# Shaping an antibody against a STAS protein

The surface this binder covers is mostly helical, with loop residues alongside, and it mixes hydrophobic side chains with polar and charged ones. It belongs to the sulfate transporter/antisigma-factor antagonist STAS from Sulfuricurvum, and the binder is an antibody Fv.

Target sequence: MYKLEFEKLTIYEVESLHKSLLEWCEKSDKELILDLGSINTIDIAAIQLLIAAQKTCEKKSTEFILKNLSAEVQNSMRIAGCDTLFKGSLHD

Starting design: VH: EVQLQQSGGELAKPGASVKMSCKSSGYTSTGDIMHWAKQAAGAGLEWIGYILREYGITAYNAAFKGKATLAADKSSSTAYMAAAALTSEDSAVYYCARMDGQGIDYWGQGTTLTVSS VL: DVLMTQAPLTLPVSLGDQASISCRSSQASGDINGIIDVEWYLQKPGQSPALLIYKDSNRASGVPDRFSGSGSGTDFTLKISRVEAEDLGVYYCFQISENSLTFGGGTKLEIK

This is the structural model for those sequences.
């Protein structure tokens, strides 16, 4: 499980998070779990990156799971139409 | 040194289409975002949209949906913007601009599009 | 759909004066989190825009410390403590919100 240490996960974090996601997806076997517990803000660019990472993992048969979403992040994903796209995102 | 080299100026007839390019060099990141902006003569900057270059994923200003299409070719480090159904209101300078973790730091020199009336 | 209004439209100053440019959004109410961050750009005559400030208050590389950004919520300000001739041009704010990105209308800084 990888904890994202950002307070805001936005367009500013996309380049650096993309690098980490590539590495983590390569190292993961059955599942890649991201802990978003520190994040209180997310924008559409970051959500787009998470969707892309999910698709990349699925091509390798790696399950992509988000955990510990704040109420703010869950609502932002709901407004973007993405509240049911990620495993674990609604079970916190 | 990061550089964004845009394609040369275009002259187009009303109703035509145009495709302009933005070739990047001087960096190896694949997770960057390429923005596009419009500036008509004597006017301010308008944000058109961006592309997450690695994935071809785009977002658009609502005003440019259906007008502009953004694309990227990773193998040539080139981003593209196409515009269709051109009118004189599309006459402008068009910029590509690269964003990293510290904002939109690098701008191309601009491509001038002139749509004849 | 966030509208960013800059004021003033034109700012005449004398060299050495302080200048202050505002950027204000009209749609932060009703949005969750509203404006996330603002950037500031200078476009000198005949040039492409250049970044001055990102994430509200951070100066881009090579930008003199006479430039400062501040603000939050719906109201953002760029200040130039001592205007120099090389500061002439049009200043744009650029907002980043959860689902939109928008330039302000611009402020032309000119010498009296």
């Amino acid at each position: 499980m990888y904890k994202l240490e950002f307070e805001k996960l936005t367009i500013y974090e996309v380049e650096s998070l993309h690098k980490s996601l590539l590495e983590w997806c390569e190292k993961s076997d059955k599942e890649l779990i991201l802990d978003l517990g520190s994040i209180n803000t997310i924008d559409i660019a970051a959500i787009q990156l998470l969707i892309a990472a999910q698709k990349t993992c699925e091509k390798k048969s790696t399950e992509f799971i988000l955990k510990n979403l704040s109420a703010e992040v869950q609502n932002s994903m709901r407004i973007a139409g993405c509240d049911t796209l990620f495993k674990g995102s609604l079970h916190d | 040194e990061v550089q964004l080299q845009q394609s040369g100026g275009e002259l187009a007839k009303p109703g035509a289409s145009v495709k302009m390019s933005c070739k990047s060099s001087g960096y190896t990141s694949t997770g960057d975002i390429m923005h596009w902006a419009k500036q008509a003569a004597g006017a301010g900057l308008e944000w058109i949209g961006y592309i997450l270059r690695e994935y071809g994923i785009t977002a658009y200003n609502a005003a440019f949906k259906g007008k502009a299409t953004l694309a990227a070719d990773k193998s040539s480090s080139t981003a593209y913007m196409a515009a269709a159904a051109l009118t004189s209101e599309d006459s402008a300078v068009y910029y590509c601009a690269r964003m990293d973790g510290q904002g939109i730091d690098y701008w191309g020199q601009g491509t001038t599009l002139t749509v004849s009336s | 759909d966030v509208l960013m209004t800059q004021a003033p439209l034109t700012l005449p100053v004398s060299l050495g004066d302080q200048a202050s440019i505002s950027c204000r959004s009209s749609q932060a109410s009703g949005d969750i989190n509203g404006i996330i961050d603002v950037e500031w750009y200078l476009q000198k005559p005949g040039q492409s825009p250049a970044l001055l400030i990102y994430k509200d208050s951070n100066r881009a590389s090579g930008v003199p410390d006479r430039f400062s950004g501040s603000g939050s919520g719906t109201d953002f300000t760029l200040k130039i403590s001592r205007v120099e001739a090389e500061d002439l041009g049009v200043y744009y704010c650029f907002q980043i919100s959860e689902n939109s990105l928008t330039f302000g209308g611009g402020t032309k800084l000119e010498i009296k």

All structures and binding outcomes here are computational estimates, and none has been measured.

Binder residues carry the label VH or VL, and unlabelled residues belong to the target. Numbering is sequential along each chain and follows no antibody scheme. Each round is compared with the baseline, the best design up to that point.

## VH loops along the E15 and H18 helix

What does VH E54Y do in CDR-H2? It is predicted to boost binding. The glutamate rests against H18 alone, while the tyrosine keeps that contact and reaches L22, a helical turn farther on. An aromatic ring probably suits this histidine and leucine surface better than a carboxylate does. The mutation joins the baseline.

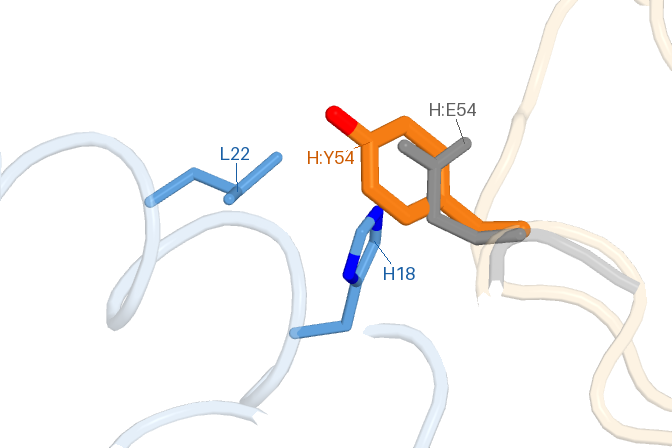
VH E54Y is shown with the old side chain in gray, the new one in orange, and target residues H18 and L22 in blue. Dashes in these pictures mark polar contacts in a single prediction; the text counts only contacts that most of the models share.

How does the charge reversal VH D32R fare in CDR-H1? It is predicted to diminish binding, so the baseline stands. The aspartate only grazes E15, whereas the arginine lies against it and forms a salt bridge. However, VH R98 loses its own bridge to E15, which suggests that the new charge merely displaces an existing partner.

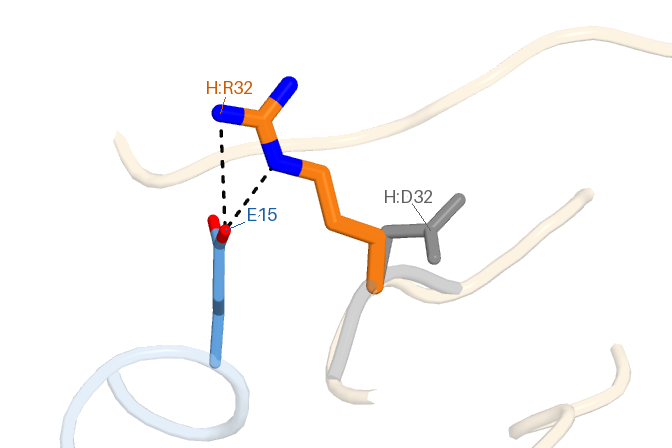
VH D32R is shown beside target residue E15.

What follows from VL E98Q, across the interface in CDR-L3? Predicted binding stays about the same, and the mutation is not kept. Glutamine loses the hydrogen bond to S76 but retains the one between its backbone and that of I44. Neither the charge nor the S76 bond appears essential.

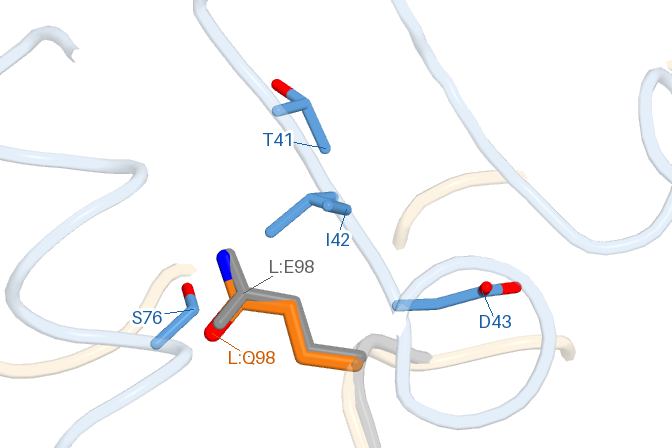
VL E98Q is shown with target residues T41, I42, D43 and S76.

Does VH L52I, an exchange of isomers in CDR-H2, matter? It is predicted to diminish binding, and leucine stays. Both side chains contact V14, but with isoleucine, VH Y50 loses its hydrogen bond to the A45 backbone. Branching closer to the main chain may disturb how this loop sits on the target.

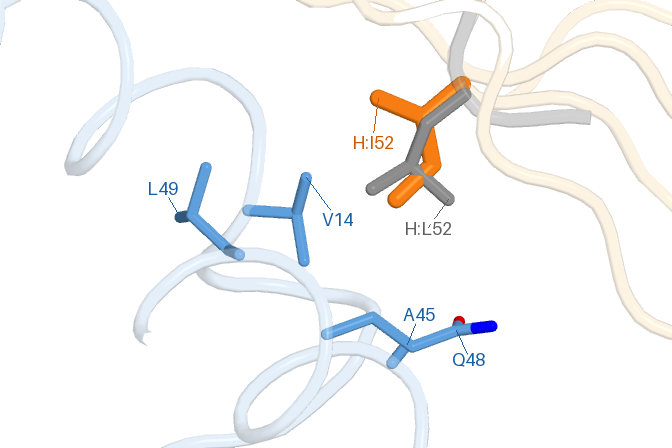
VH L52I is shown among target residues V14, A45, Q48 and L49.

## VL contacts around Y12 and I44

What happens with VH Y54L + VL K55W, in CDR-H2 and CDR-L2? The pair is predicted to diminish binding sharply and is dropped. In the baseline, VH Y54 covers H18 and L22, while VL K55 lies against Y12, shares a backbone hydrogen bond with it and forms a salt bridge with E13. The variant cannot be placed reliably on the target, so its contacts are unknown. Tryptophan adds bulk and cannot make a salt bridge, but either mutation could be responsible.

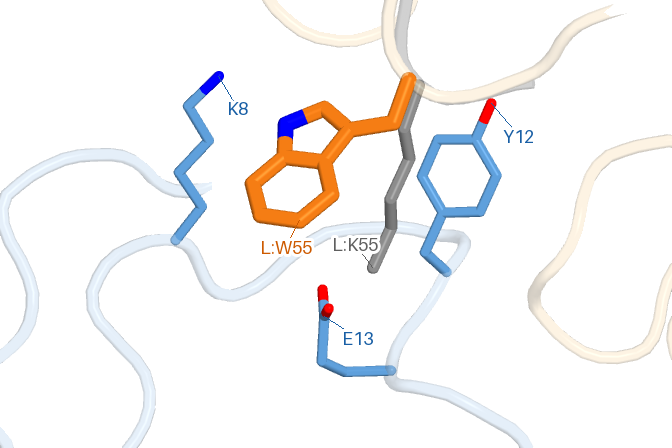
VL K55W is shown with target residues K8, Y12 and E13, with the variant superimposed on the earlier design's pose.

And VH G101S + VL E98N, in CDR-H3 and CDR-L3? Together they leave predicted binding essentially unchanged, and the baseline holds. VH G101 brushes Y12 and E15, and the serine brushes only Y12. The asparagine gives up the S76 bond, leans on D43 and hydrogen-bonds to the I44 backbone.

Elsewhere, VH L52 gains contact with L49, VH Y50 loses both its packing and its hydrogen bond with A45, and VL I36 loses a backbone hydrogen bond to K8. The gains may offset the losses. Evidently the A45 bond can go without a net predicted penalty, so its loss may not fully explain VH L52I.

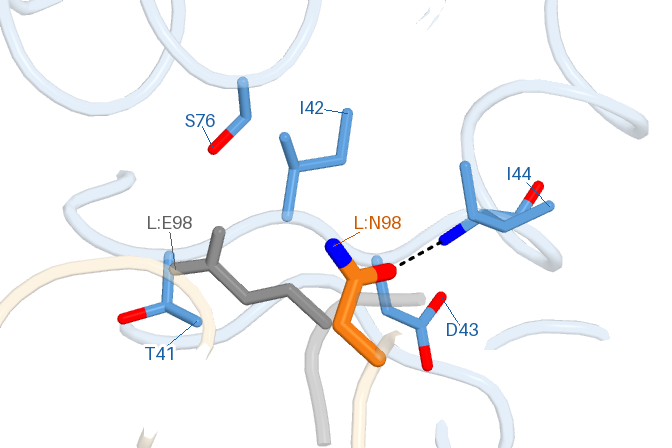
VL E98N is shown with target residues T41, I42, D43, I44 and S76.

What comes of the framework mutation VL Y54N? Binding is predicted to hold roughly steady, and tyrosine remains in the baseline. The ring sits against Y12, which asparagine hardly reaches. VL I36 also stops packing against K8, and VL K55 loses its backbone hydrogen bond to Y12 and its salt bridge with E13. The contacts do not explain why these losses cost so little.

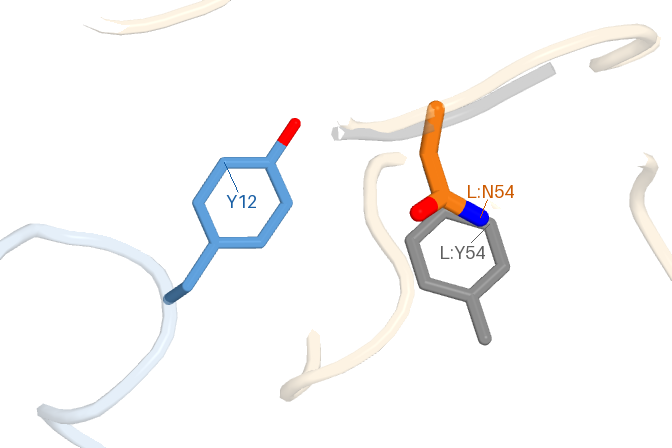
VL Y54N is shown next to target residue Y12.

## The surface around I11, V14 and Q48

What is the effect of VH L52G in CDR-H2? It is predicted to diminish binding greatly and is set aside. Leucine's contact with V14 disappears, and glycine finds no lasting replacement. The hydrogen bonds from VH Y50 to the A45 backbone and from VH Y55 to H18 also go. Taken with the isoleucine result, this suggests that leucine's particular shape both fits the target and braces the neighbouring tyrosines.

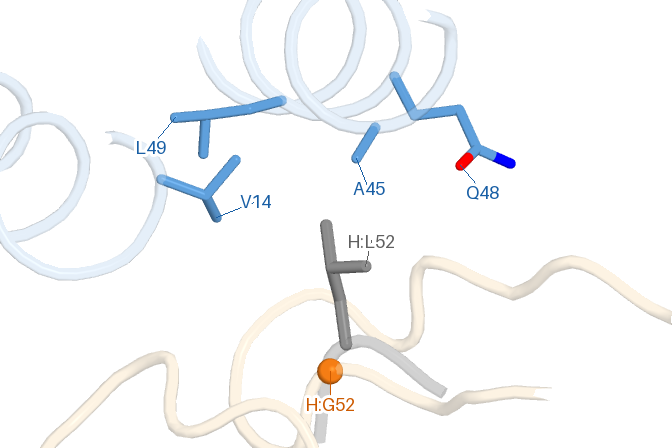
VH L52G is shown with target residues V14, A45, Q48 and L49.

How does the design respond to VH Y50M + VL K55F, in CDR-H2 and CDR-L2? The combination is predicted to diminish binding, so neither mutation is kept. VH Y50 contacts I11 and A45 and hydrogen-bonds to Q48 and the A45 backbone, while methionine offers only packing, against I44 and A45. At VL 55, phenylalanine touches K8 and Y12 but lacks the lysine's bonds to Y12 and E13.

Other contacts rearrange too: VH L52 moves from V14 to Q48 and L49, VH I57 gains A52, VH M99 leaves I11, and VH D100 no longer sits near the like-charged E15. Trading polar bonds for hydrophobic contact is a plausible cause, though the two mutations cannot be separated.

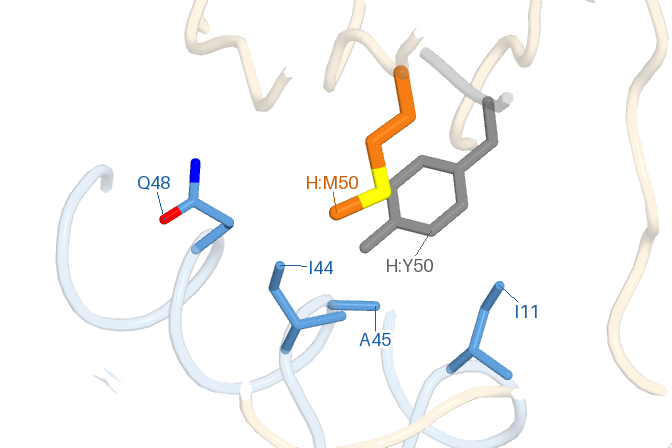
VH Y50M is shown with target residues I11, I44, A45 and Q48.

What about VL L101A in CDR-L3? This mutation is predicted to diminish binding severely, and the baseline keeps leucine. That side chain only skims I11, and alanine makes no consistent contact. Yet VH Y50 loses its packing on A45 and its hydrogen bonds to A45 and Q48. Meanwhile, VL I32 meets S76, and VL N33 meets T41 and bonds to the I42 backbone. The leucine probably supports the binding site from within, so that trimming it shifts both chains on the target.

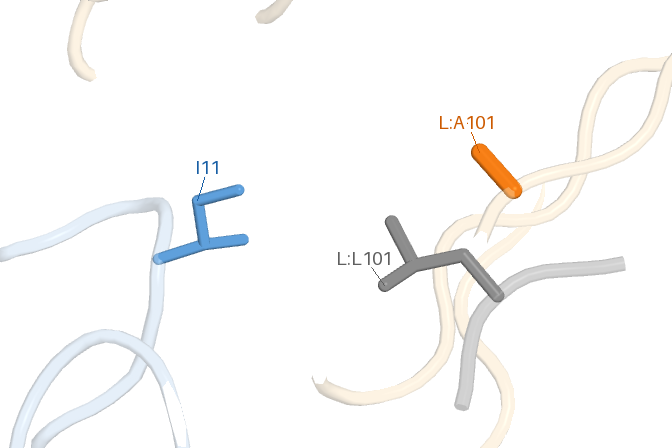
VL L101A is shown near target residue I11.

Does VH A59Q in CDR-H2 make a difference? Little change in binding is predicted, and it is not carried forward. Alanine lightly touches Q48, and glutamine lightly touches I44 and Q48. The longer side chain seems to fit without forming any firm interaction.

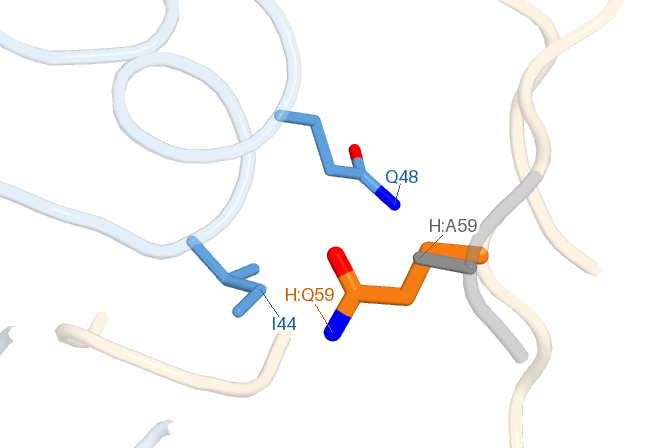
VH A59Q is shown with target residues I44 and Q48.

Where does VH G31D + VH L52G, spanning CDR-H1 and CDR-H2, lead? It is predicted to diminish binding steeply and is discarded. VH G31 has faint contact with V14, E15 and H18, while the aspartate settles against H18. Glycine at VH 52 again gives up V14, and both VH T30 and VH Y55 lose their hydrogen bonds to H18. VL I32 gains N75 and VH D100 parts from E15, without rescuing the design. VH L52G carries a large penalty alone, so it could account for this result, and the aspartate's share is unclear.

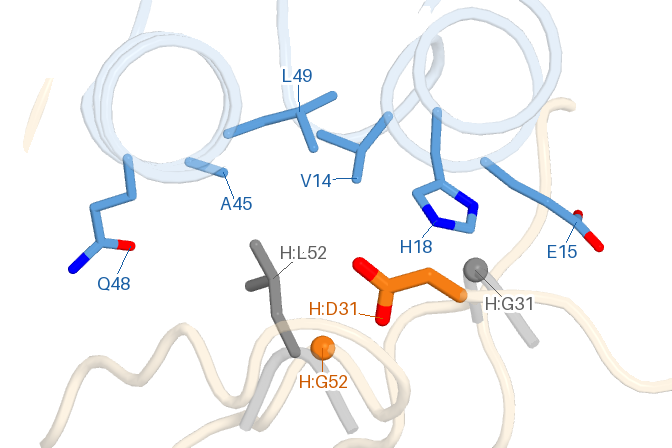
VH G31D + VH L52G is shown with target residues V14, E15, H18, A45, Q48 and L49.

## Contacts with Y12, I44 and H18

What results from VH A59H + VL E39W, in CDR-H2 and CDR-L1? The pair is predicted to diminish binding by a wide margin, leaving the baseline as it is. Histidine rests on I44, where alanine only grazes Q48. Tryptophan, like the glutamate it replaces, contacts Y12 and hydrogen-bonds to it. VL I36, however, loses its packing and backbone hydrogen bond with K8, and VH D100 moves away from E15. The large indole may crowd CDR-L1, but these contacts do not account well for so large a drop, and neither mutation is tested alone.

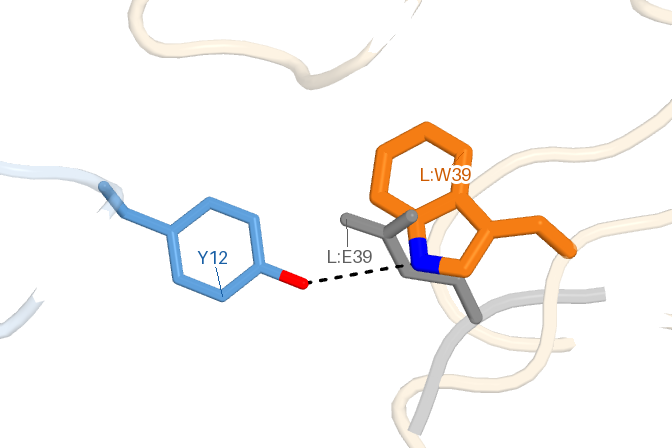
VL E39W is shown beside target residue Y12.

How does VH I57L + VL N99F, in CDR-H2 and CDR-L3, turn out? It is predicted to boost binding, and both mutations enter the baseline. Leucine at VH 57 lies against Q48, as isoleucine does. VL N99 scarcely reaches I44, whereas phenylalanine nestles against I44, S76, I79 and A80. Covering this largely hydrophobic patch with a ring is a likely explanation, although the round cannot divide the credit between the mutations.

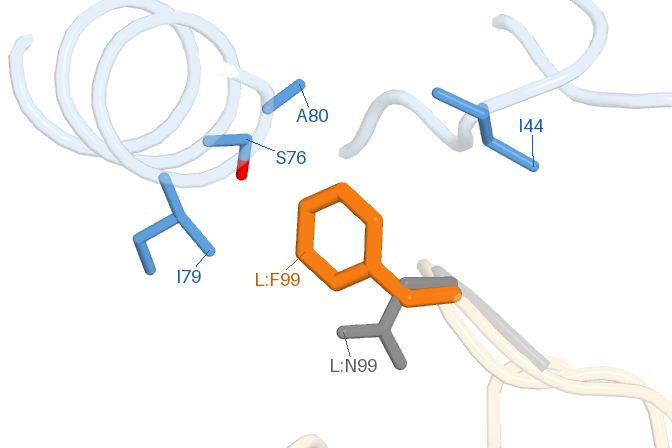
VL N99F is shown with target residues I44, S76, I79 and A80.

What does VH S29G + VH Y55S do in CDR-H1 and CDR-H2? It is predicted to diminish binding greatly and is not adopted. VH S29 contacts E15 and hydrogen-bonds to it, while glycine hardly touches it. VH Y55 bonds to H18 and spans H18, L49 and A52, while serine only brushes A52. VH T30 exchanges its H18 bond for contact with K19, VH L52 leaves V14, and VH Y54 leaves L22. Shrinking both side chains appears to loosen the surrounding loops, with each mutation's share unknown.

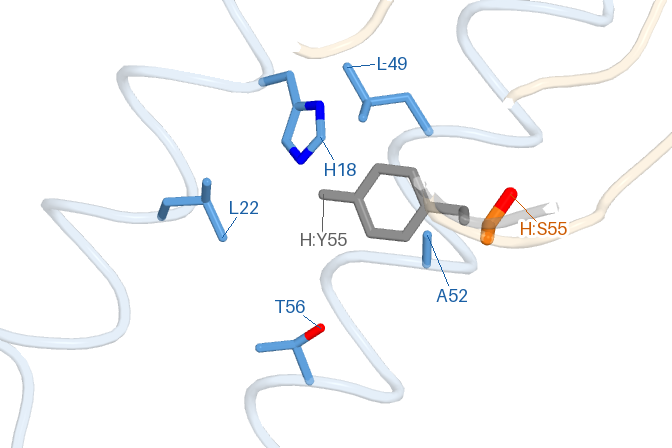
VH Y55S is shown with target residues H18, L22, L49, A52 and T56.

## The whole interface

The best design overall carries VH E54Y + VH I57L + VL N99F. It is predicted to bind far better than the starting design, and its interface is modelled with confidence.

Final design: VH: EVQLQQSGGELAKPGASVKMSCKSSGYTSTGDIMHWAKQAAGAGLEWIGYILRYYGLTAYNAAFKGKATLAADKSSSTAYMAAAALTSEDSAVYYCARMDGQGIDYWGQGTTLTVSS VL: DVLMTQAPLTLPVSLGDQASISCRSSQASGDINGIIDVEWYLQKPGQSPALLIYKDSNRASGVPDRFSGSGSGTDFTLKISRVEAEDLGVYYCFQISEFSLTFGGGTKLEIK

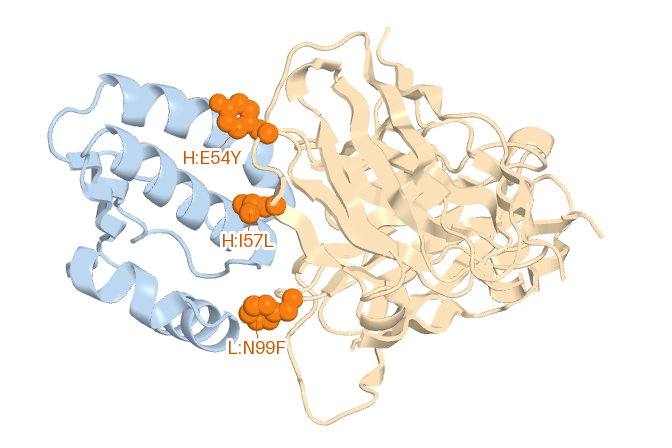
The final complex is shown with the target in pale blue, the binder in pale orange, and the side chains that differ from the start as orange spheres.

What does this target want from a binder? The predictions favor aromatic rings on its helical surfaces: tyrosine at VH 54 over H18 and L22, and phenylalanine at VL 99 over I44, I79 and A80, accompanied by leucine at VH 57. They also favor keeping VH Y50 and VH Y55, which combine packing with hydrogen bonds, although the direct evidence for each comes from paired mutations. Leucine is preferred at VH 52 and VL 101, where it seems to hold those tyrosines in place.

Among the polar contacts, the favored design pairs VH R98 and VH S29 with E15, VL E39 with Y12, and VL K55 with Y12 and E13. There is more latitude for an amide side chain at VL 98, VL 54 or VH 59, though with no predicted gain. The predictions argue against adding a rival positive charge near E15, trimming or reshaping the supporting leucines, and the combinations that put bulky aromatics at VL 39 or VL 55.